Design review of a nanobody against a Knr4/Smi1-like domain protein

The target was a Knr4/Smi1-like domain-containing protein from the Rhizobium/Agrobacterium group.

Target sequence: MLGRLRHGYQLPGASLSEIEACEASISIILPEDYKAFLRISNGFNDEVGQGYLVLWSVAELAKADGYELFEFQVDRFLIGSNGGPTAYGIIGGSYISIPFVFAGAWSDEVRVLGRTFDEFTRAVEAGEGS

Starting nanobody, numbered sequentially along the chain: QVQLQESGGGLVQPGGSLRLSCIASGRTSSLVAVGWFRQVPGKERTFVSGIILITDITYYVNSVKGRFTISRDRAKNTVYLQMNSLKPEDTAVYYCAATGRRNLNSYWGQGTQVTVSS

The two are predicted to dock like this:
Amino acid sequence: MLGRLRHGYQLPGASLSEIEACEASISIILPEDYKAFLRISNGFNDEVGQGYLVLWSVAELAKADGYELFEFQVDRFLIGSNGGPTAYGIIGGSYISIPFVFAGAWSDEVRVLGRTFDEFTRAVEAGEGS
Amino acid sequence: QVQLQESGGGLVQPGGSLRLSCIASGRTSSLVAVGWFRQVPGKERTFVSGIILITDITYYVNSVKGRFTISRDRAKNTVYLQMNSLKPEDTAVYYCAATGRRNLNSYWGQGTQVTVSS
Repeated sequence: MLGRLRHGYQLPGASLSEIEACEASISIILPEDYKAFLRISNGFNDEVGQGYLVLWSVAELAKADGYELFEFQVDRFLIGSNGGPTAYGIIGGSYISIPFVFAGAWSDEVRVLGRTFDEFTRAVEAGEGS
Repeated sequence: QVQLQESGGGLVQPGGSLRLSCIASGRTSSLVAVGWFRQVPGKERTFVSGIILITDITYYVNSVKGRFTISRDRAKNTVYLQMNSLKPEDTAVYYCAATGRRNLNSYWGQGTQVTVSS
């Protein structure tokens, strides 16, 4: 497990069946490295170096109405926040940040933070992800 | 599908107050944030204020801090913008917008006109 996150391991890990149920509910296969983290900690909410990281539990990830699933490209969704105005998500297997509310197209507001969970959390640790 | 309906706009003198409402209906359980934007004719929409529905954390553009307050009534699925100490430069069409957890597109209301003039 990444040392930058060890302080925040206050949540029990999600079971494999809970993660699979979440994936089925949202019709998305989560990245393997993110699922490995969820099995250790079912969410996160703490400072990480220069940043702040909130990752939602599998129960929170599974909250959706079916209408949004039909509108989505199934490869993009939110997973948490910086505890403030910035959301974190996954698009096309990459970890991204985006303002929670924005005026333009989402594609103009997205910032790619990394292609792996390690790269993503390192970016958050460095204070990136505005 | 989520529908947003703004209300509460109008004409007010400088120094006055208005309270805008944004009522959300439809499949609102997936919403994670609501914000207010404003648009002056001939210019782009600009951010005014936002609230994160999971945490109730609020944030504001600097020009309205201390004058505007965003809040919500969870039972009524309504977000409010209390606008105090209004100035002529606050004159705009105000829009509410909501962001879904999986749909990165914002849902938008129709807008409500706020006019501040003597």

All structures and outcomes here were computed, and none was checked by experiment.

Ile54Tyr/Tyr59Pro, in the binder's CDR2, was probably inferior to the starting design by the score. Ile54 had rested against target Trp56, and Tyr59 against target Pro85 and Val101. The variant could not be placed reliably on the target, so neither mutation could be singled out. The starting design remained the current lead.

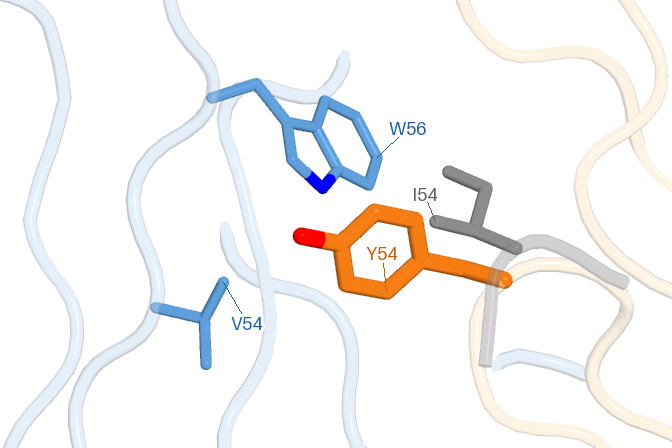
Ile54Tyr near target Val54 and Trp56, with the old side chain gray, the new one orange and target residues blue. Dashes in these pictures mark polar contacts in a single prediction; some don't hold up in repeat predictions, and the text doesn't count them.

Tyr59Phe/Arg101Tyr/Leu104Trp had higher predicted affinity and became the current lead. Phe59 kept the tyrosine's contacts. In CDR3, Arg101 had hydrogen-bonded to the backbone of target Glu60 and Lys63, whereas Tyr101 lay against target Trp56 and Ala64 and formed a backbone-to-backbone bond with Leu78. Leu104 had touched target Leu78, Ile91 and Trp106, and the larger tryptophan also reached Arg76, Phe77, Ile96, Ile98 and Val110. An indole suits such a largely hydrophobic pocket, but the gain could not be assigned to any one mutation.

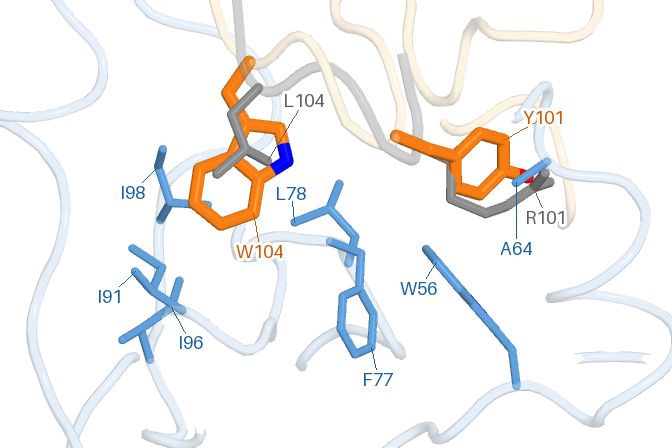
Leu104Trp and Arg101Tyr with target Trp56, Ala64, Phe77, Leu78, Ile91, Ile96 and Ile98.

Ser30Thr/Ile52Val was superior by the score, and both mutations were kept. Ser30, in CDR1, had no stable contact in the current lead, while Thr30 sat against target Asp65 and Glu68 and hydrogen-bonded to the latter. Its added methyl may have steadied the hydroxyl beside these acids. In CDR2, the shorter Val52 still touched target Phe100, although elsewhere binder Tyr101 lost its backbone bond.

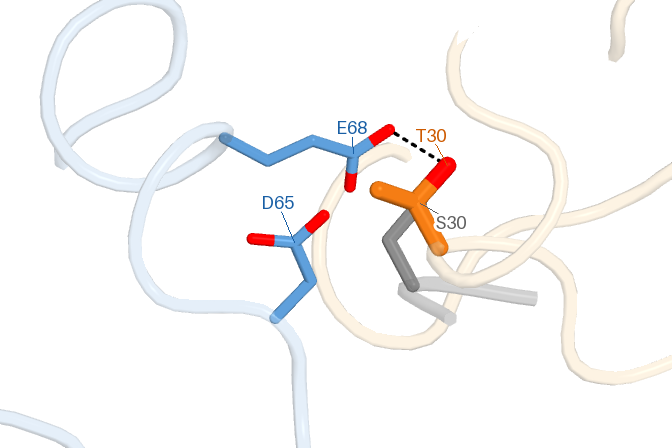
Ser30Thr beside target Asp65 and Glu68.

With Thr30Arg/Trp104Gly/Tyr107His, predicted affinity was far lower. No dependable binding mode emerged. Glycine removed the side chain filling the hydrophobic pocket, a plausible cause, but Thr30's hydroxyl went too. Binder Tyr107 had only grazed target Glu68 and Phe72.

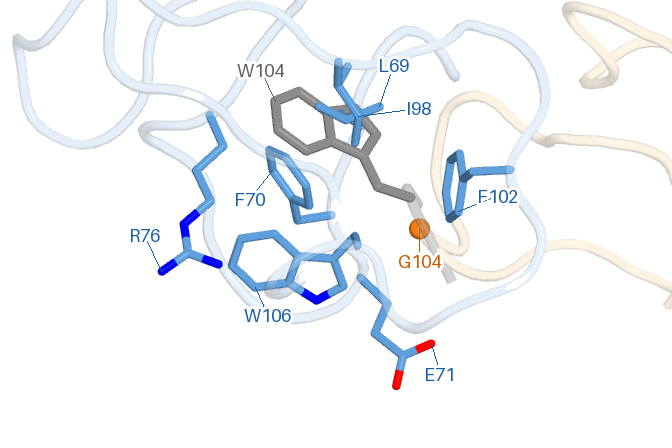
Trp104Gly with target Leu69, Phe70, Glu71, Arg76, Ile98, Phe102 and Trp106.

Asn103Thr, alone in CDR3, raised predicted affinity and joined the current lead. Asn103 had leaned on target Phe72, whereas Thr103 made a hydrogen bond through its backbone to target Arg76. Binder Phe59 also gained target Phe100, binder Thr99 gained Phe102, and binder Tyr101 bonded to the Leu78 backbone, while binder Ile57 lost Gly83. These scattered changes suggested that the small, branched residue helped the loop seat differently.

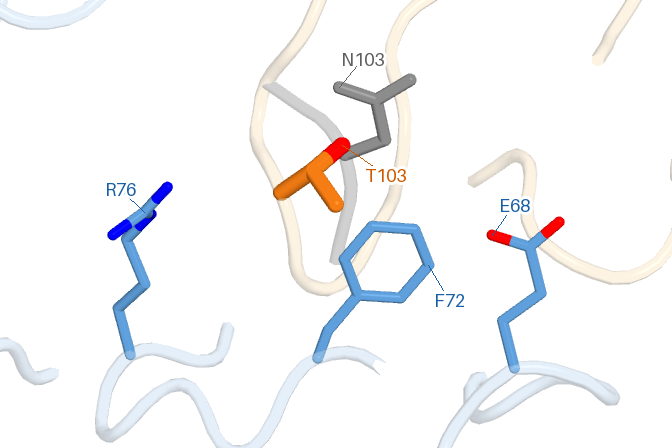
Asn103Thr near target Glu68, Phe72 and Arg76.

Thr55Asp/Tyr101Arg was superior by the score and was carried forward. Thr55, in CDR2, had scarcely reached target Trp56 and Glu60, but Asp55 hydrogen-bonded to Trp56, whose indole NH is a natural partner for a carboxylate. The restored Arg101 gave up tyrosine's contacts with target Ala64, Asp65, Phe77 and Leu78, and bonded to the backbone of Glu60 and Leu61 in a target helix. Arginine is well suited to donating to backbone carbonyls, though either mutation could have supplied the gain.

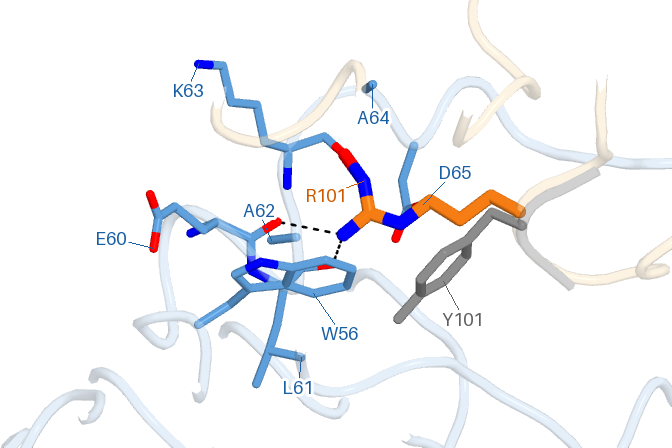
Tyr101Arg with target Trp56 and the stretch from Glu60 to Asp65.

Ala97Trp, at the base of CDR3, lowered predicted affinity. Alanine had only brushed target Val101, while tryptophan pressed against both Phe100 and Val101. Despite some further new contacts, binder framework residues Phe47 and Trp108 lost target Val101 and Ala103, respectively. The bulky ring probably displaced packing that was already useful.

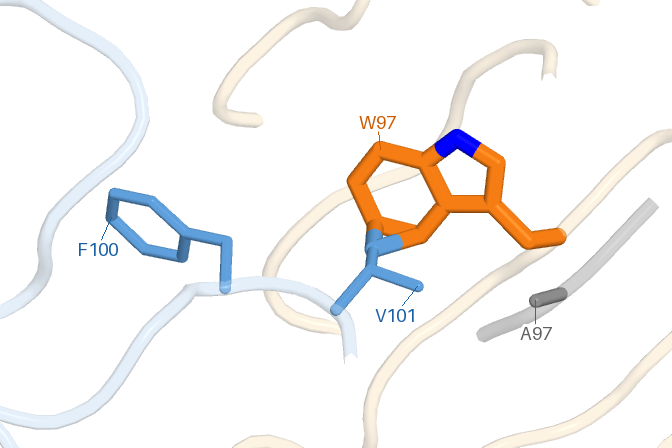
Ala97Trp against target Phe100 and Val101.

Thr103Leu was far inferior by the score. The backbone bond to target Arg76 survived, but the side chain traded target Glu71 for Phe72, and binder Ser29 gained a bond to target Asp65. These contacts did not explain so large a drop, although leucine may have fitted the loop less well than the compact threonine.

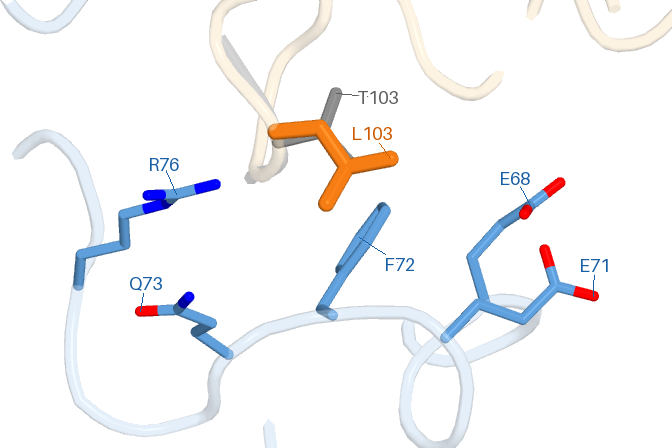
Thr103Leu with target Glu68, Glu71, Phe72, Gln73 and Arg76.

Predicted affinity was also much lower for Thr103Glu/Trp104Leu. Glu103 moved from target Glu71 to Phe72 and lost the backbone bond to Arg76, and its charge may have been unwelcome near target Glu68 and Glu71. Leu104 retained only target Arg76, Leu78 and Trp106. This variant alone could not separate the two effects.

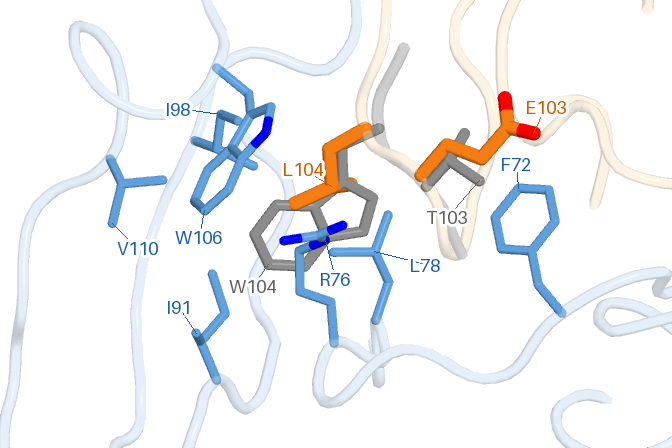
Trp104Leu and Thr103Glu with target Phe72, Arg76, Leu78, Ile91, Ile98, Trp106 and Val110.

Asp55Gly/Thr99Ile fell far below the current lead by the score. Gly55 lost the bond to target Trp56. In CDR3, Thr99 had hydrogen-bonded to the backbone of target Phe100, whereas Ile99 merely packed against Val101 and Phe102. Binder Ile57 and Phe59 also lost contacts. Added hydrophobic surface apparently did not compensate for the missing polar links.

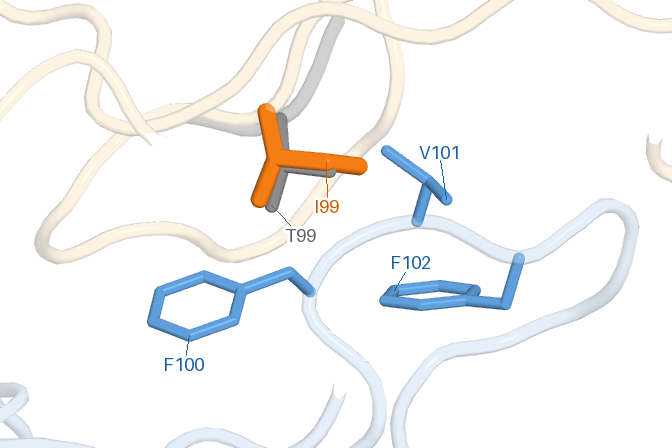
Thr99Ile beside target Phe100, Val101 and Phe102.

Ala33Asp, in CDR1, gave far lower predicted affinity. Alanine had sat against target Phe100, and with aspartate the complex had no credible arrangement. Burying a carboxylate against an aromatic ring is costly, which likely explained the effect of this single mutation.

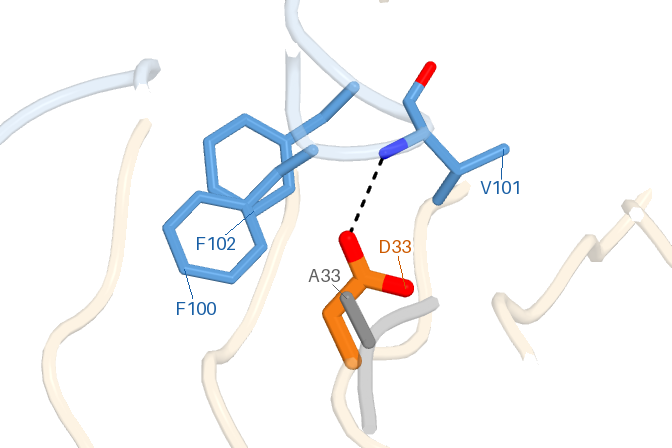
Ala33Asp near target Phe100, Val101 and Phe102.

By the score, Asp55Ser/Thr99Gly was greatly inferior. Ser55 did not hold target Trp56, and Gly99 made only glancing contact with target Phe100 and Val101, without threonine's hydrogen bond. Despite a few new contacts, binder Val32 lost target Leu78, binder Phe47 lost Val101, and binder Arg102 lost a backbone bond to Arg76. The disturbance appeared to spread well beyond the mutated sites.

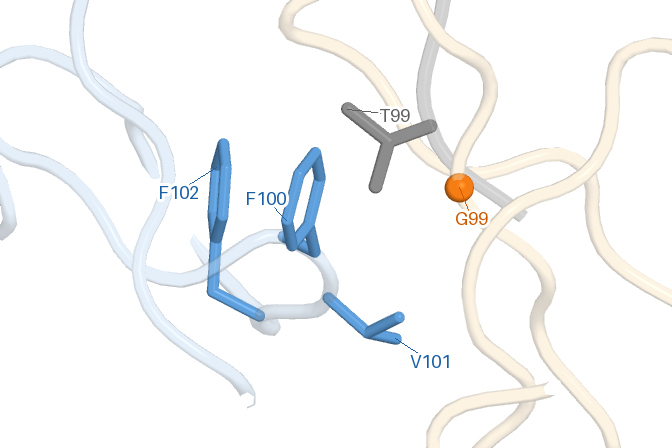
Thr99Gly with target Phe100, Val101 and Phe102.

Ile54Tyr/Phe59Leu left predicted affinity much lower. Tyr54 touched target Trp56 and Glu60, as isoleucine had. Phe59 had covered target Gly84, Pro85 and Phe100, but Leu59 reached only Pro85. The nanobody shifted, and its Asp55 lost the bond to Trp56. Either extra bulk at 54 or the missing flat ring at 59 could have unseated CDR2.

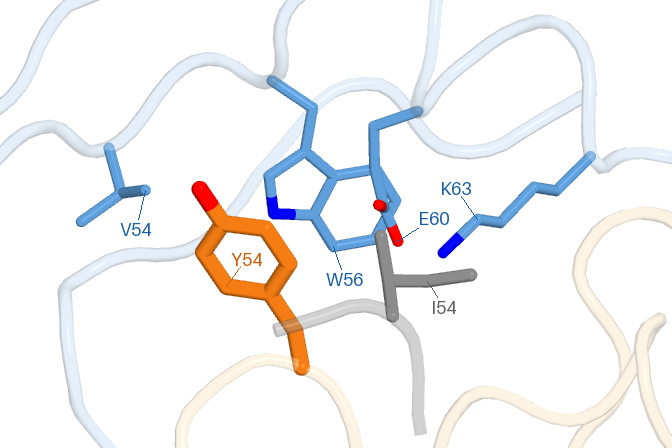
Ile54Tyr with target Val54, Trp56, Glu60 and Lys63.

Phe59Pro/Thr99Val was far inferior by the score. Pro59 kept target Gly84 and Pro85 but lost Phe100. Val99 contacted target Phe100, Val101 and Phe102 without the backbone hydrogen bond, and binder Phe47 lost Val101. Valine is nearly threonine's shape, so the missing hydroxyl was a reasonable suspect, as was proline's constraint on the backbone.

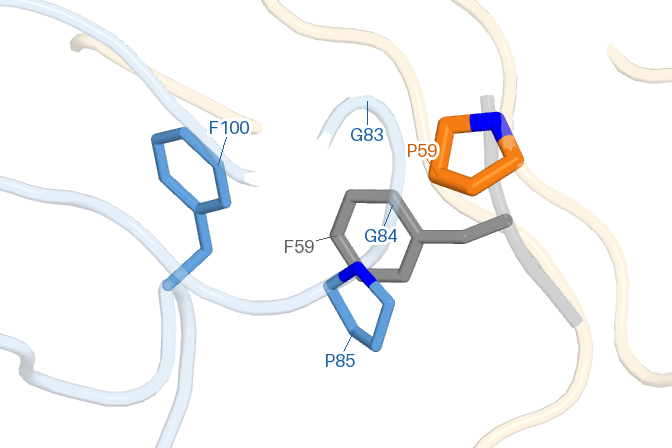
Phe59Pro against target Gly83, Gly84, Pro85 and Phe100.

For Ile54Pro/Asp55Gly, predicted affinity was far lower. Pro54 preserved contact with target Trp56 and Glu60, but Gly55 lost its hold on Trp56, and binder Phe59 lost Gly84 and Phe100. The adjacent proline and glycine may have reshaped CDR2, and a new salt bridge from binder Arg27 to target Asp65 did not make up for the losses.

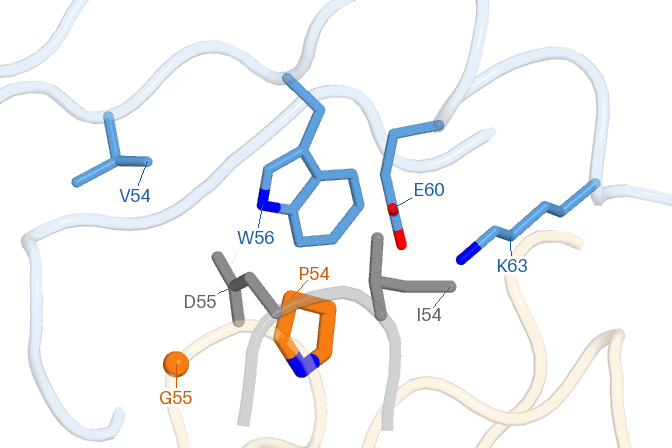
Ile54Pro and Asp55Gly near target Val54, Trp56, Glu60 and Lys63.

Phe59Tyr/Ser106Asp proved much inferior by the score. Tyr59 kept only target Pro85. In CDR3, Ser106 had bonded to the backbone of target Phe102, whereas Asp106 just skimmed Phe72. The binding mode moved, breaking binder Asp55's bond to Trp56 while giving binder Arg101 a salt bridge to Glu60. The starting design had accommodated Tyr59, which cast some suspicion on Asp106 without isolating it.

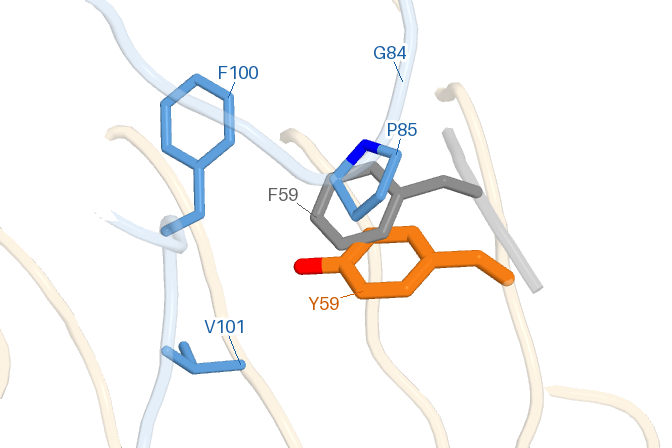
Phe59Tyr with target Gly84, Pro85, Phe100 and Val101.

Gly35Val/Asp55Gly sharply lowered predicted affinity. Val35, in CDR1, made fuller contact with target Val101 than glycine had, but binder Phe37, Phe47 and Phe59 lost target Phe102, Val101 and Phe100, respectively. This resembled the crowding suspected with Ala97Trp, although Gly55 also lost the bond to target Trp56.

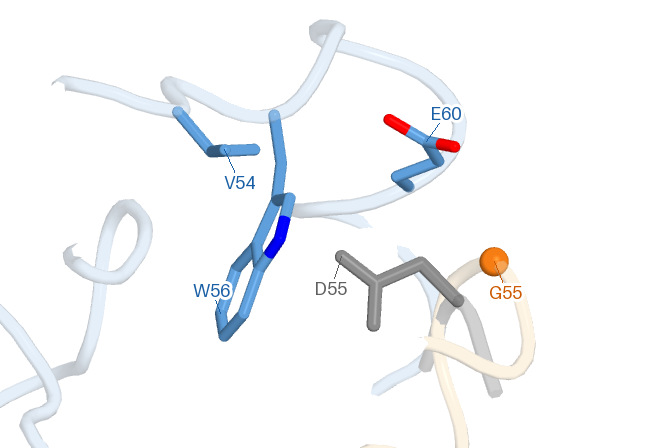
Asp55Gly beside target Val54, Trp56 and Glu60.

Trp104Leu left predicted affinity essentially unchanged, and the current lead kept tryptophan. Leucine held target Arg76, Leu78 and Trp106 while giving up Phe77, Ile96, Ile98 and Val110. Tryptophan's wider reach therefore seemed to add little in this background. The result also pointed to Glu103 as the main liability in Thr103Glu/Trp104Leu.

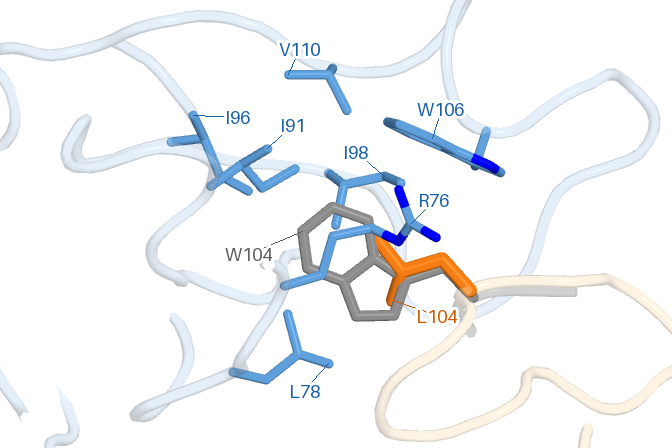
Trp104Leu with target Arg76, Leu78, Ile91, Ile96, Ile98, Trp106 and Val110.

The best design overall carried Ser30Thr/Ile52Val/Thr55Asp/Tyr59Phe/Asn103Thr/Leu104Trp, with position 101 back at its original arginine. It was far superior to the start by the score, and its interface was modelled with confidence.

Final sequence: QVQLQESGGGLVQPGGSLRLSCIASGRTSTLVAVGWFRQVPGKERTFVSGIVLIDDITFYVNSVKGRFTISRDRAKNTVYLQMNSLKPEDTAVYYCAATGRRTWNSYWGQGTQVTVSS

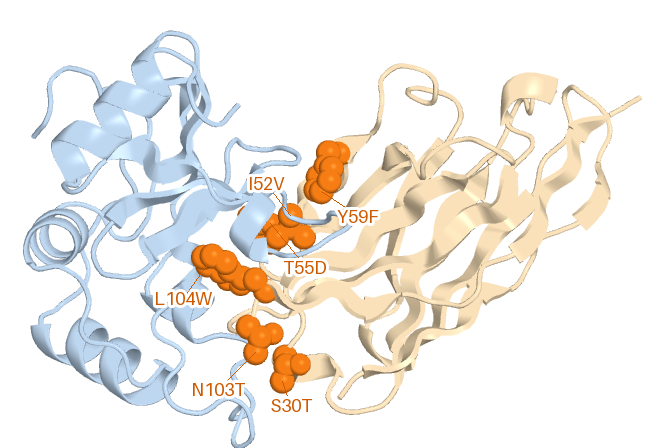
The final complex, with the target pale blue, the binder pale orange and side chains that differ from the start as orange spheres.

The predictions favored a close, largely nonpolar fit around the target's Phe100–Ala103 loop, supplied by binder Val32, Ala33, Phe37, Phe47, Val52, Phe59 and Trp108. They favored keeping binder positions 33 and 97 small and uncharged, and probably position 35 as well. The target pocket around Leu78 and Trp106 suited a hydrophobic residue at binder position 104, where leucine did about as well as tryptophan. At 103, threonine was preferred to asparagine, leucine and, by inference, glutamate.

Around that packing, the favored design placed hydrogen-bonding side chains: binder Asp55 against target Trp56, binder Thr99 and Ser106 against the backbone of Phe100 and Phe102, binder Arg101 against that of Glu60 and Leu61, and binder Arg102 against that of Ile26, Val74 and Arg76. Support for these was less direct, since they were changed only in combination or, for Arg102, never. The predictions argued against charge beside target Phe100, extra bulk beside target Val101, and trading these hydrogen bonds for more hydrophobic contact.